# Mutating a nanobody against the nucleotidase YjjG

The target was the bacterial pyrimidine 5'-nucleotidase YjjG.

Target sequence: MKTYRAILFDLFDTVVDFHAERLPQVRIGEQTLFSTSGVVYDVLREYAPHIAFDAFYDAFRESWRQIEARRKAELREYPSPVRFRRLLELLQLEALPEDVVERLVRAHMETWARGADLPEENRRLLVRARERFRLGLVSNFDHPPTARRILRDFGIHDLFETIVISAEVPWRKPHREIFFRALAPLGVSPREVLFVGDTFEADILGAKSIGMDAAWLNRRGEEVPDDGVDPDYVISRLDELAVVLGL

Starting nanobody, numbered sequentially along the chain: DVQLVESGGGLVQAGGSLRLSCAASGFTISSARMYWGRQAPGKGREWVSGIRGIVGTTAYASSVKGRFTISRDNAKNTLYLQMNNLKPEDTALYYCAKMLNEGSSEPYDTFELYWGQGTQVTVSS

Co-folded model of the target and the binder:
């Protein structure tokens, strides 16, 4: 049986679940959505009361779409203020000072964080794994302070010897640099590491491409993509790693 | 085409029980994030319960936790809400919903839903 020295985890929807239903509801036409947009709009209205919510919402979505397209094309992370500066540009409000951007980011991120939840079985698995393995996190996320606060609020921050967040790198999974950034403090080779994540391309293909083993948390029951790359393990719940790791 | 058809609503006395059903078509229910929501007279729509993933991870609004149980039958592609110990404040039009965009990247910040037409639940004193 293969023995690992370190386990690297994806964060959101692997260790910490995200529950969109905990976000505020917003109405667009006849649709009801879960979104941070209403809270962000309330802040923006203090500075630009002439902008209707529908026009704001279109720019809110378009700013995200434009930044996401760049993230994917470049495998590069763009911190949250970049997206919100683009939002203001689309609304012709680029003259507003940077502290308005920071207020928008804060309103968005404090609201977004309400969706985060740590399943108790995941906490128990991490505590058990920490007794035998060195643990790390590798997250594609655009606001490192929010990610770290979530980890502290759930009391799991100190379980991870290294925490690598793409906005600080700034390369995103599956770019090899973010993985090597996580490995360096652990002093291990990729062969000695199991990477655990839910996103096949970012986590599984990314980890395999640099010689790590990979456990795919296949929460949706999807078929393994036909890419010529198979995960070493497929699990449906994070606590199934206890069997994989002999815990 | 996604379709969601709710049934099982009705009139019930306080303390009673009802089981709602939501027949889904056009997608596989076990691979989706599914929700029950409700809308009381004169109020906005609120989220009630959700279920997701192949293992069926559930979540509940605090007002119904311990009284309501969400479940699904994957073979029938049907979502359920078992409602026990009903209270007059549970009176509402109950909707099931499917999340349309699960997002492939972080930080996704808007989640679109497809809602059914709803089934009325009325709880009398």
């Amino acid at each position: 049986m293969k023995t690992y020295r370190a386990i690297l985890f994806d964060l959101f929807d692997t260790v910490v679940d995200f529950h969109a239903e905990r976000l505020p509801q917003v109405r667009i036409g006849e649709q009801t959505l879960f979104s941070t947009s209403g809270v962000v709009y309330d802040v923006l209205r203090e500075y630009a009361p002439h902008i209707a919510f529908d026009a704001f919402y279109d720019a809110f979505r378009e700013s995200w779409r434009q930044i996401e397209a760049r993230r994917k094309a470049e495998l590069r992370e763009y911190p949250s203020p970049v997206r919100f500066r683009r939002l203001l540009e689309l609304l012709q409000l680029e003259a507003l000072p940077e502290d308005v951007v920071e207020r928008l980011v804060r309103a968005h991120m404090e609201t977004w964080a309400r969706g985060a939840d740590l399943p108790e079985e995941n906490r128990r698995l991490l505590v058990r794994a920490r007794e035998r393995f060195r643990l790390g996190l590798v997250s594609n996320f655009d606001h490192p302070p929010t990610a770290r606060r979530i980890l502290r609020d759930f009391g799991i921050h100190d379980l991870f010897e290294t925490i690598v967040i793409s906005a600080e790198v700034p390369w995103r999974k599956p770019h090899r640099e973010i993985f090597f950034r996580a490995l360096a403090p652990l002093g291990v080779s990729p062969r000695e590491v199991l990477f655990v994540g839910d996103t096949f391309e970012a986590d599984i293909l990314g980890a395999k491409s640099i010689g790590m083993d990979a456990a795919w948390l296949n929460r949706r029951g999807e078929e393994v993509p036909d890419d010529g790359v198979d995960p070493d393990y497929v699990i449906s719940r994070l606590d199934e790693l206890a069997v994989v790791l002999g815990l | 085409d996604v379709q969601l058809v709710e049934s099982g609503g009705g009139l019930v006395q306080a303390g009673g029980s009802l089981r709602l059903s939501c027949a889904a078509s056009g997608f596989t229910i076990s691979s989706a994030r599914m929700y029950w929501g409700r809308q009381a007279p004169g109020k906005g729509r609120e989220w009630v319960s959700g279920i997701r993933g192949i293992v069926g991870t559930t979540a509940y609004a605090s007002s119904v936790k311990g009284r309501f149980t969400i479940s699904r039958d994957n073979a029938k592609n049907t979502l359920y809400l078992q409602m026990n110990n009903l209270k007059p404040e549970d009176t509402a039009l109950y909707y099931c919903a499917k999340m349309l965009n699960e997002g492939s990247s972080e930080p996704y910040d808007t989640f679109e839903l497809y809602w059914g037409q709803g089934t009325q639940v009325t709880v009398s004193s």

All structures and outcomes here were computed, and none was measured experimentally.

## 1. Arg33Asp

Against the starting design, the first incumbent, Arg33Asp lost on predicted affinity. This CDR1 arginine had formed a salt bridge with target Asp13 and a hydrogen bond to the backbone of target Phe18. Aspartate gave up both and paired with target Arg220 instead, apparently a poor exchange beside the acidic Asp13.

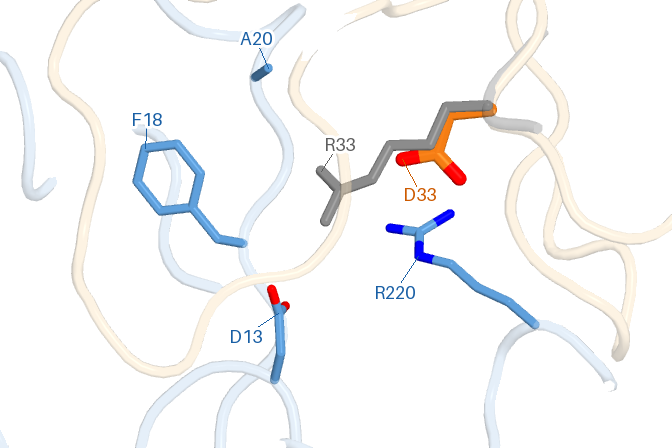
Arg33Asp, with the old side chain in gray, the new one in orange, and target Asp13, Phe18, Ala20 and Arg220 in blue. Throughout, dashed lines are the polar contacts of just the one model drawn; the text goes by what most predictions agree on, which may be fewer bonds.

## 2. Leu113Asn

Leu113Asn brought a decline in predicted affinity from the incumbent. In CDR3, asparagine still rested against target Phe34, but binder Phe111 stopped packing against that ring and binder Tyr35 lost its hydrogen bond to target Glu21. A polar amide was probably a poorer neighbor than leucine for an aromatic surface.

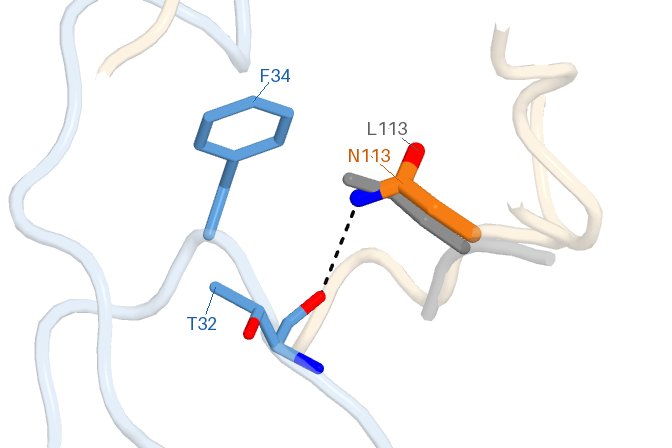
Leu113Asn beside target Thr32 and Phe34.

## 3. Phe111Met

Per the model, Phe111Met probably impaired recognition of the target severely. The CDR3 phenylalanine had nestled among target Phe18, Ala20, Leu23 and Phe34, with a backbone hydrogen bond to Phe34. The candidate could not be placed reliably on the target, leaving its contacts unknown, but flexible methionine may have been a poor substitute for a rigid ring.

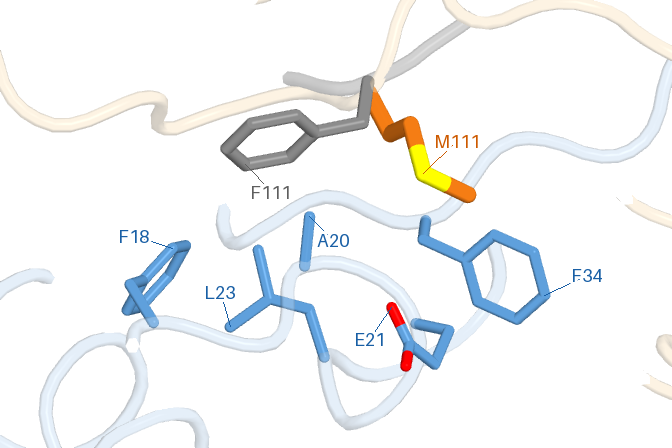
Phe111Met with target Phe18, Ala20, Leu23 and Phe34.

## 4. Ile54His

The Ile54His candidate roughly tied with the incumbent on computed affinity and was not kept. This CDR2 position retained its backbone hydrogen bond with target Arg219 and its contact with Gly221, while other packing shifted from target Arg219 to Arg220 and Ser236. Reliance on the backbone could explain the tolerance.

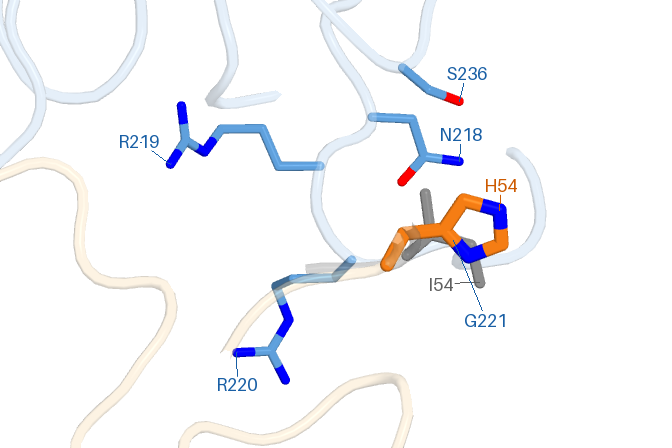
Ile54His near target Arg219, Arg220, Gly221 and Ser236.

## 5. Phe111Ile

For Phe111Ile, predicted affinity fell far below the incumbent's. Isoleucine kept the backbone hydrogen bond and touched target Ala20 and Phe34, but no longer reached Phe18 or Leu23. Binder Tyr108 also left target Trp64 for Phe18. Hydrophobicity alone seemed insufficient to replace the broad aromatic ring.

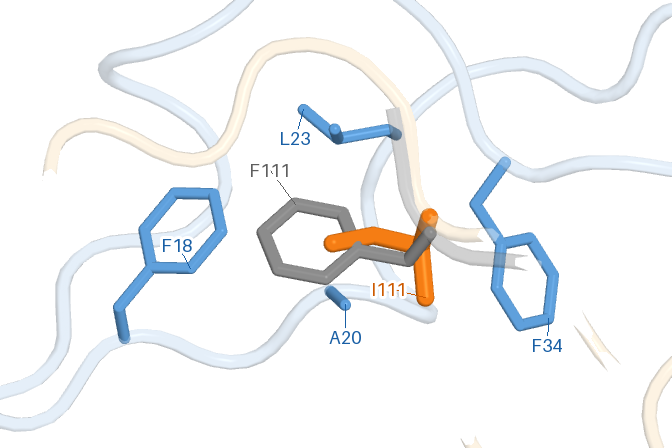
Phe111Ile among target Phe18, Ala20, Leu23 and Phe34.

## 6. Phe111Ala

The model suggested that Phe111Ala weakened recognition of the target. Alanine retained only the packing and backbone hydrogen bond with target Phe34, and binder Tyr108 again lost target Trp64. Removing the ring was the likely cost, although the contacts did not explain why alanine suffered less than isoleucine or methionine.

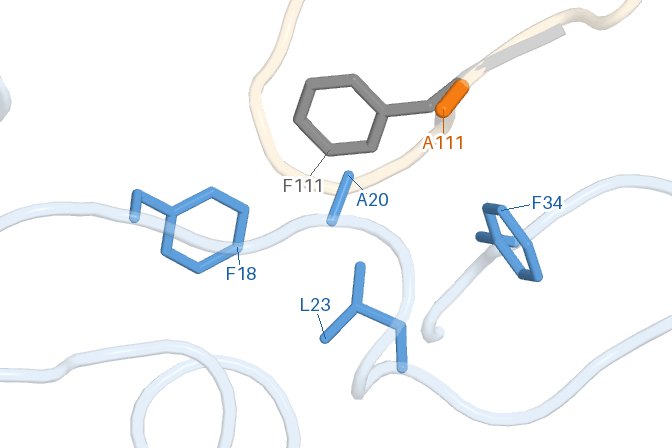
Phe111Ala with target Phe18, Ala20, Leu23 and Phe34.

## 7. Gly53Phe

Against the incumbent, Gly53Phe won on predicted affinity and was carried forward. The CDR2 glycine had only grazed target Arg219, whereas phenylalanine lay against both Arg219 and Arg220. Arginine offers an aromatic ring an aliphatic stem and a flat, positively charged tip, which plausibly accounted for the gain.

Binder Ser31 also gained a hydrogen bond to the backbone of target Arg220, and binder Glu102 a salt bridge with its side chain. Binder Arg33 lost its hydrogen bond to target Phe18.

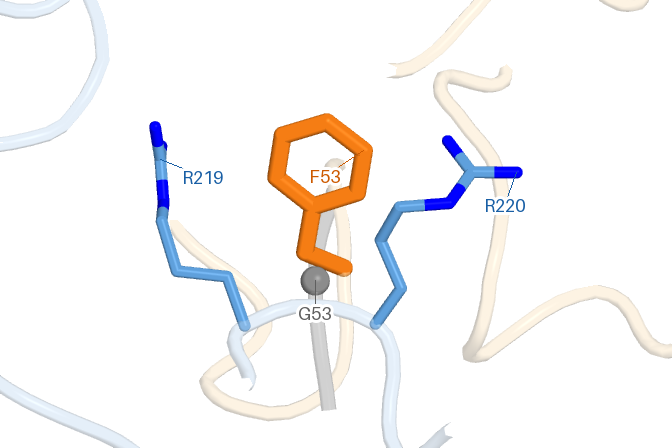
Gly53Phe beside target Arg219 and Arg220.

## 8. Ser31Tyr

Ser31Tyr lowered computed affinity relative to the incumbent, which now carried Gly53Phe. The CDR1 serine had hydrogen-bonded to target Arg220 through both its backbone and its hydroxyl. Tyrosine leaned on target Arg220 and Gly221 and bonded to the Gly221 backbone instead. The small serine probably suited this loop's geometry better.

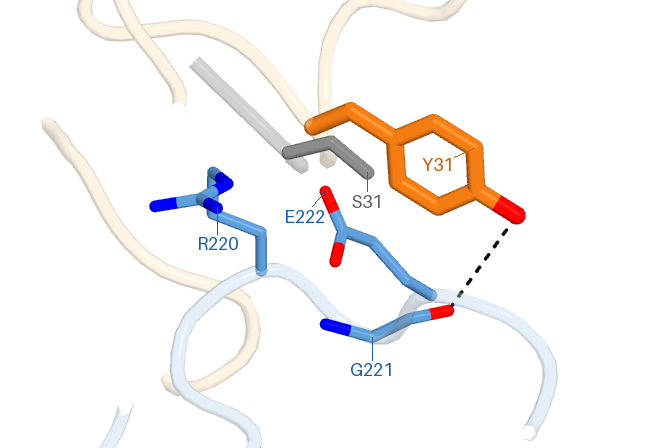
Ser31Tyr near target Arg220, Gly221 and Glu222.

## 9. Thr110Trp

Per the model, Thr110Trp probably impaired recognition. The CDR3 threonine had fitted against target Leu33, Ser35, Tyr57 and Arg61, hydrogen-bonding to Ser35. Tryptophan traded all of this for contact with target Trp64, and neighboring binder Asp109 lost its backbone hydrogen bond with target Thr36. The indole was likely too bulky for threonine's niche.

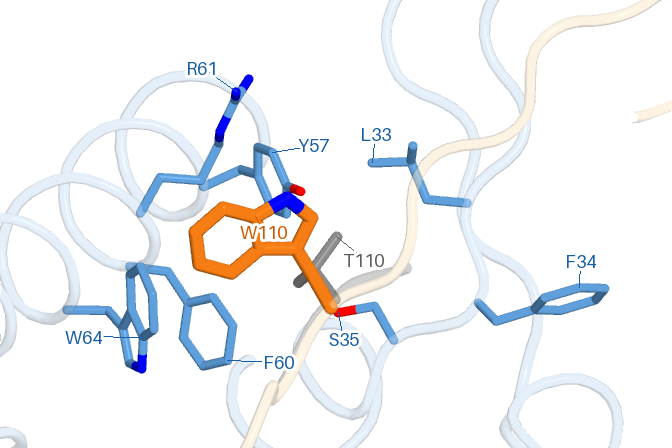
Thr110Trp with target Leu33, Ser35, Tyr57, Arg61 and Trp64.

## 10. Val55Gly

The Val55Gly candidate lost to the incumbent on modelled affinity. Valine in CDR2 had rested against target Arg237, while glycine made no lasting contact, and binder Ile54 stopped packing against target Arg219. A new backbone hydrogen bond from binder Pro107 to target Trp64 apparently could not offset the missing side chain and a possibly looser loop.

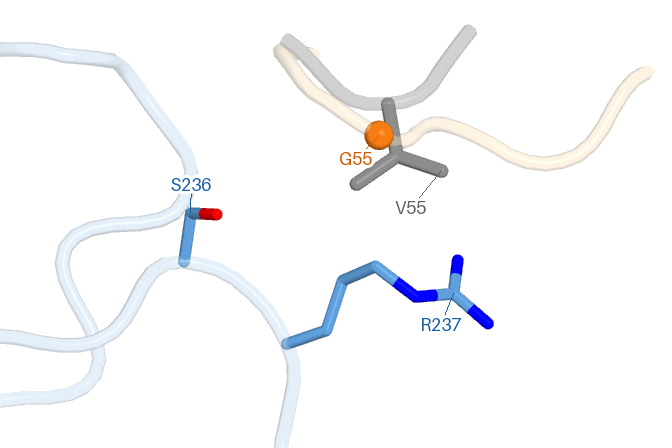
Val55Gly beside target Ser236 and Arg237.

## 11. Pro107Gln

Pro107Gln improved predicted affinity over the incumbent and was retained alongside Gly53Phe. The CDR3 proline had packed against target Trp112 and Phe141. Glutamine instead lay against target Arg71, hydrogen-bonded to Glu77 and Arg172, and made a backbone hydrogen bond to target Trp64. Its amide can both donate and accept hydrogen bonds, suiting a patch of mixed charge.

Nearby, binder Ser105 gained hydrogen bonds to target Asp13 and contact with Phe18. Binder Glu106 escaped the like charge of target Glu68, although it and binder Glu102 lost salt bridges. The benefit may therefore have come from the wider loop rearrangement.

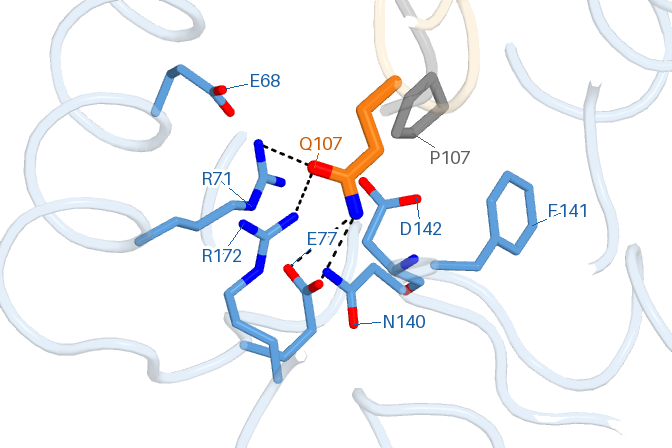
Pro107Gln with target Glu68, Arg71, Glu77, Phe141 and Arg172.

## 12. Phe111Met

Applied to the updated incumbent, Phe111Met was again predicted to impair recognition severely. Methionine kept the backbone hydrogen bond with target Phe34 and touched Ala20 and Phe34, but lost target Phe18 and Leu23, as isoleucine had. Binder Ser105 also lost its hydrogen bonds to target Asp13. The preference for the ring thus seemed to persist in this background.

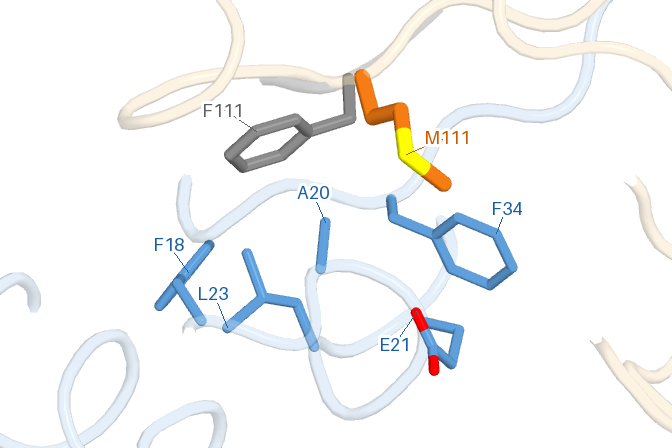
Phe111Met among target Phe18, Ala20, Glu21, Leu23 and Phe34.

## 13. Leu113Gln

Against the incumbent, Leu113Gln lost heavily on predicted affinity. Glutamine maintained contact with target Phe34 and added a hydrogen bond to the backbone of target Thr32. Other hydrogen bonds appeared elsewhere, but binder Tyr35 lost its bond to target Glu21, binder Arg52 its salt bridge with target Asp17, and binder Tyr108 its packing against target Trp64. As with asparagine, an amide here appeared to unsettle the surrounding interface.

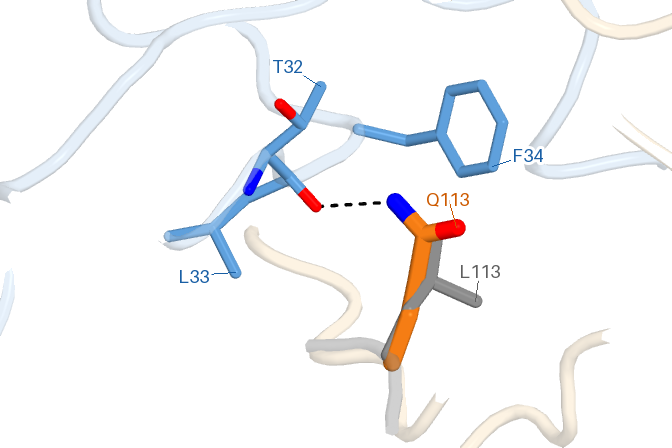
Leu113Gln beside target Thr32, Leu33 and Phe34.

## 14. Arg52Glu

Arg52Glu showed no clear departure from the incumbent's computed affinity and was not adopted. The CDR2 arginine had formed a salt bridge with target Asp17 and a hydrogen bond to the Phe18 backbone, but sat near the like charge of target Arg219. Glutamate paired with Arg219 instead, while binder Arg33 engaged target Asp13 and Phe18. The gains and losses of reversing the charge seemed to cancel.

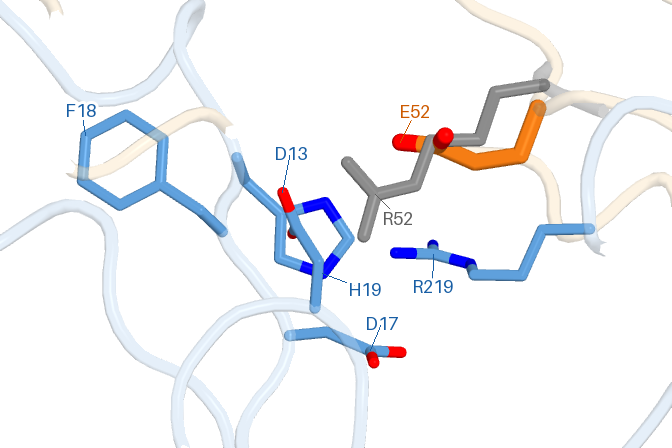
Arg52Glu with target Asp13, Asp17, Phe18 and Arg219.

## 15. Arg52Phe

Per the model, Arg52Phe probably enhanced recognition greatly, and this candidate became the incumbent. Phenylalanine gave up arginine's polar contacts and settled against target His19 and Glu21. Binder Arg33 gained a salt bridge with target Asp13, despite nearing target Arg219, and binder Asn101 gained a backbone hydrogen bond to target Arg220.

Glutamate had also removed the positive charge and restored that salt bridge without a net benefit, so the ring's packing was a likelier source of the gain.

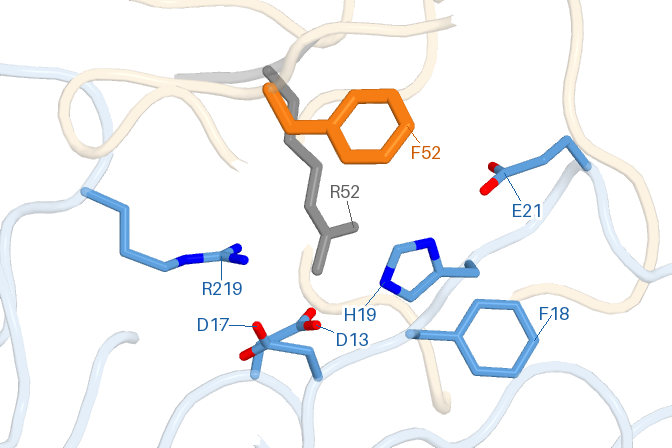
Arg52Phe with target Asp17, His19, Glu21 and Arg219.

## The resulting design

The best design overall carried Arg52Phe+Gly53Phe+Pro107Gln. Its predicted affinity was far better than that of the starting nanobody, and its interface was modelled with confidence.

Final sequence: DVQLVESGGGLVQAGGSLRLSCAASGFTISSARMYWGRQAPGKGREWVSGIFFIVGTTAYASSVKGRFTISRDNAKNTLYLQMNNLKPEDTALYYCAKMLNEGSSEQYDTFELYWGQGTQVTVSS

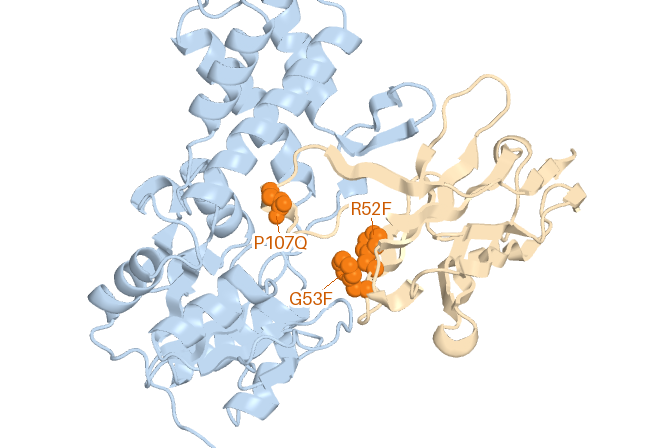
The final complex, with the target in pale blue, the binder in pale orange and the Arg52Phe+Gly53Phe+Pro107Gln side chains as orange spheres.

## What the predictions favored

In CDR3, the predictions favored binder Phe111 in the hydrophobic patch of target Phe18, Ala20, Leu23 and Phe34. Close by, they preferred nonpolar binder Leu113 against target Phe34 and compact, hydrogen-bonding binder Thr110 at target Ser35. Glutamine beat proline at binder position 107, although only its backbone bond to target Trp64 remained in the final complex, suggesting that loop shape mattered. Binder Tyr35, Trp47, Tyr108 and Asp109 also lined the interface but were never varied.

In CDR2, aromatic packing was favored, with binder Phe52 against target His19 and Glu21, and binder Phe53 against target Arg219 and Arg220. Binder position 54 accepted isoleucine or histidine, while Val55 was worth keeping against target Arg237. In CDR1, the preferred residues were a small Ser31 beside target Arg220 and a positive Arg33 facing target Asp13.

The predictions argued against replacing the binder's ring at 111 with an aliphatic side chain, placing an amide at 113 or an acid at 33, adding a bulky ring at 31 or 110, and removing the side chain at 55.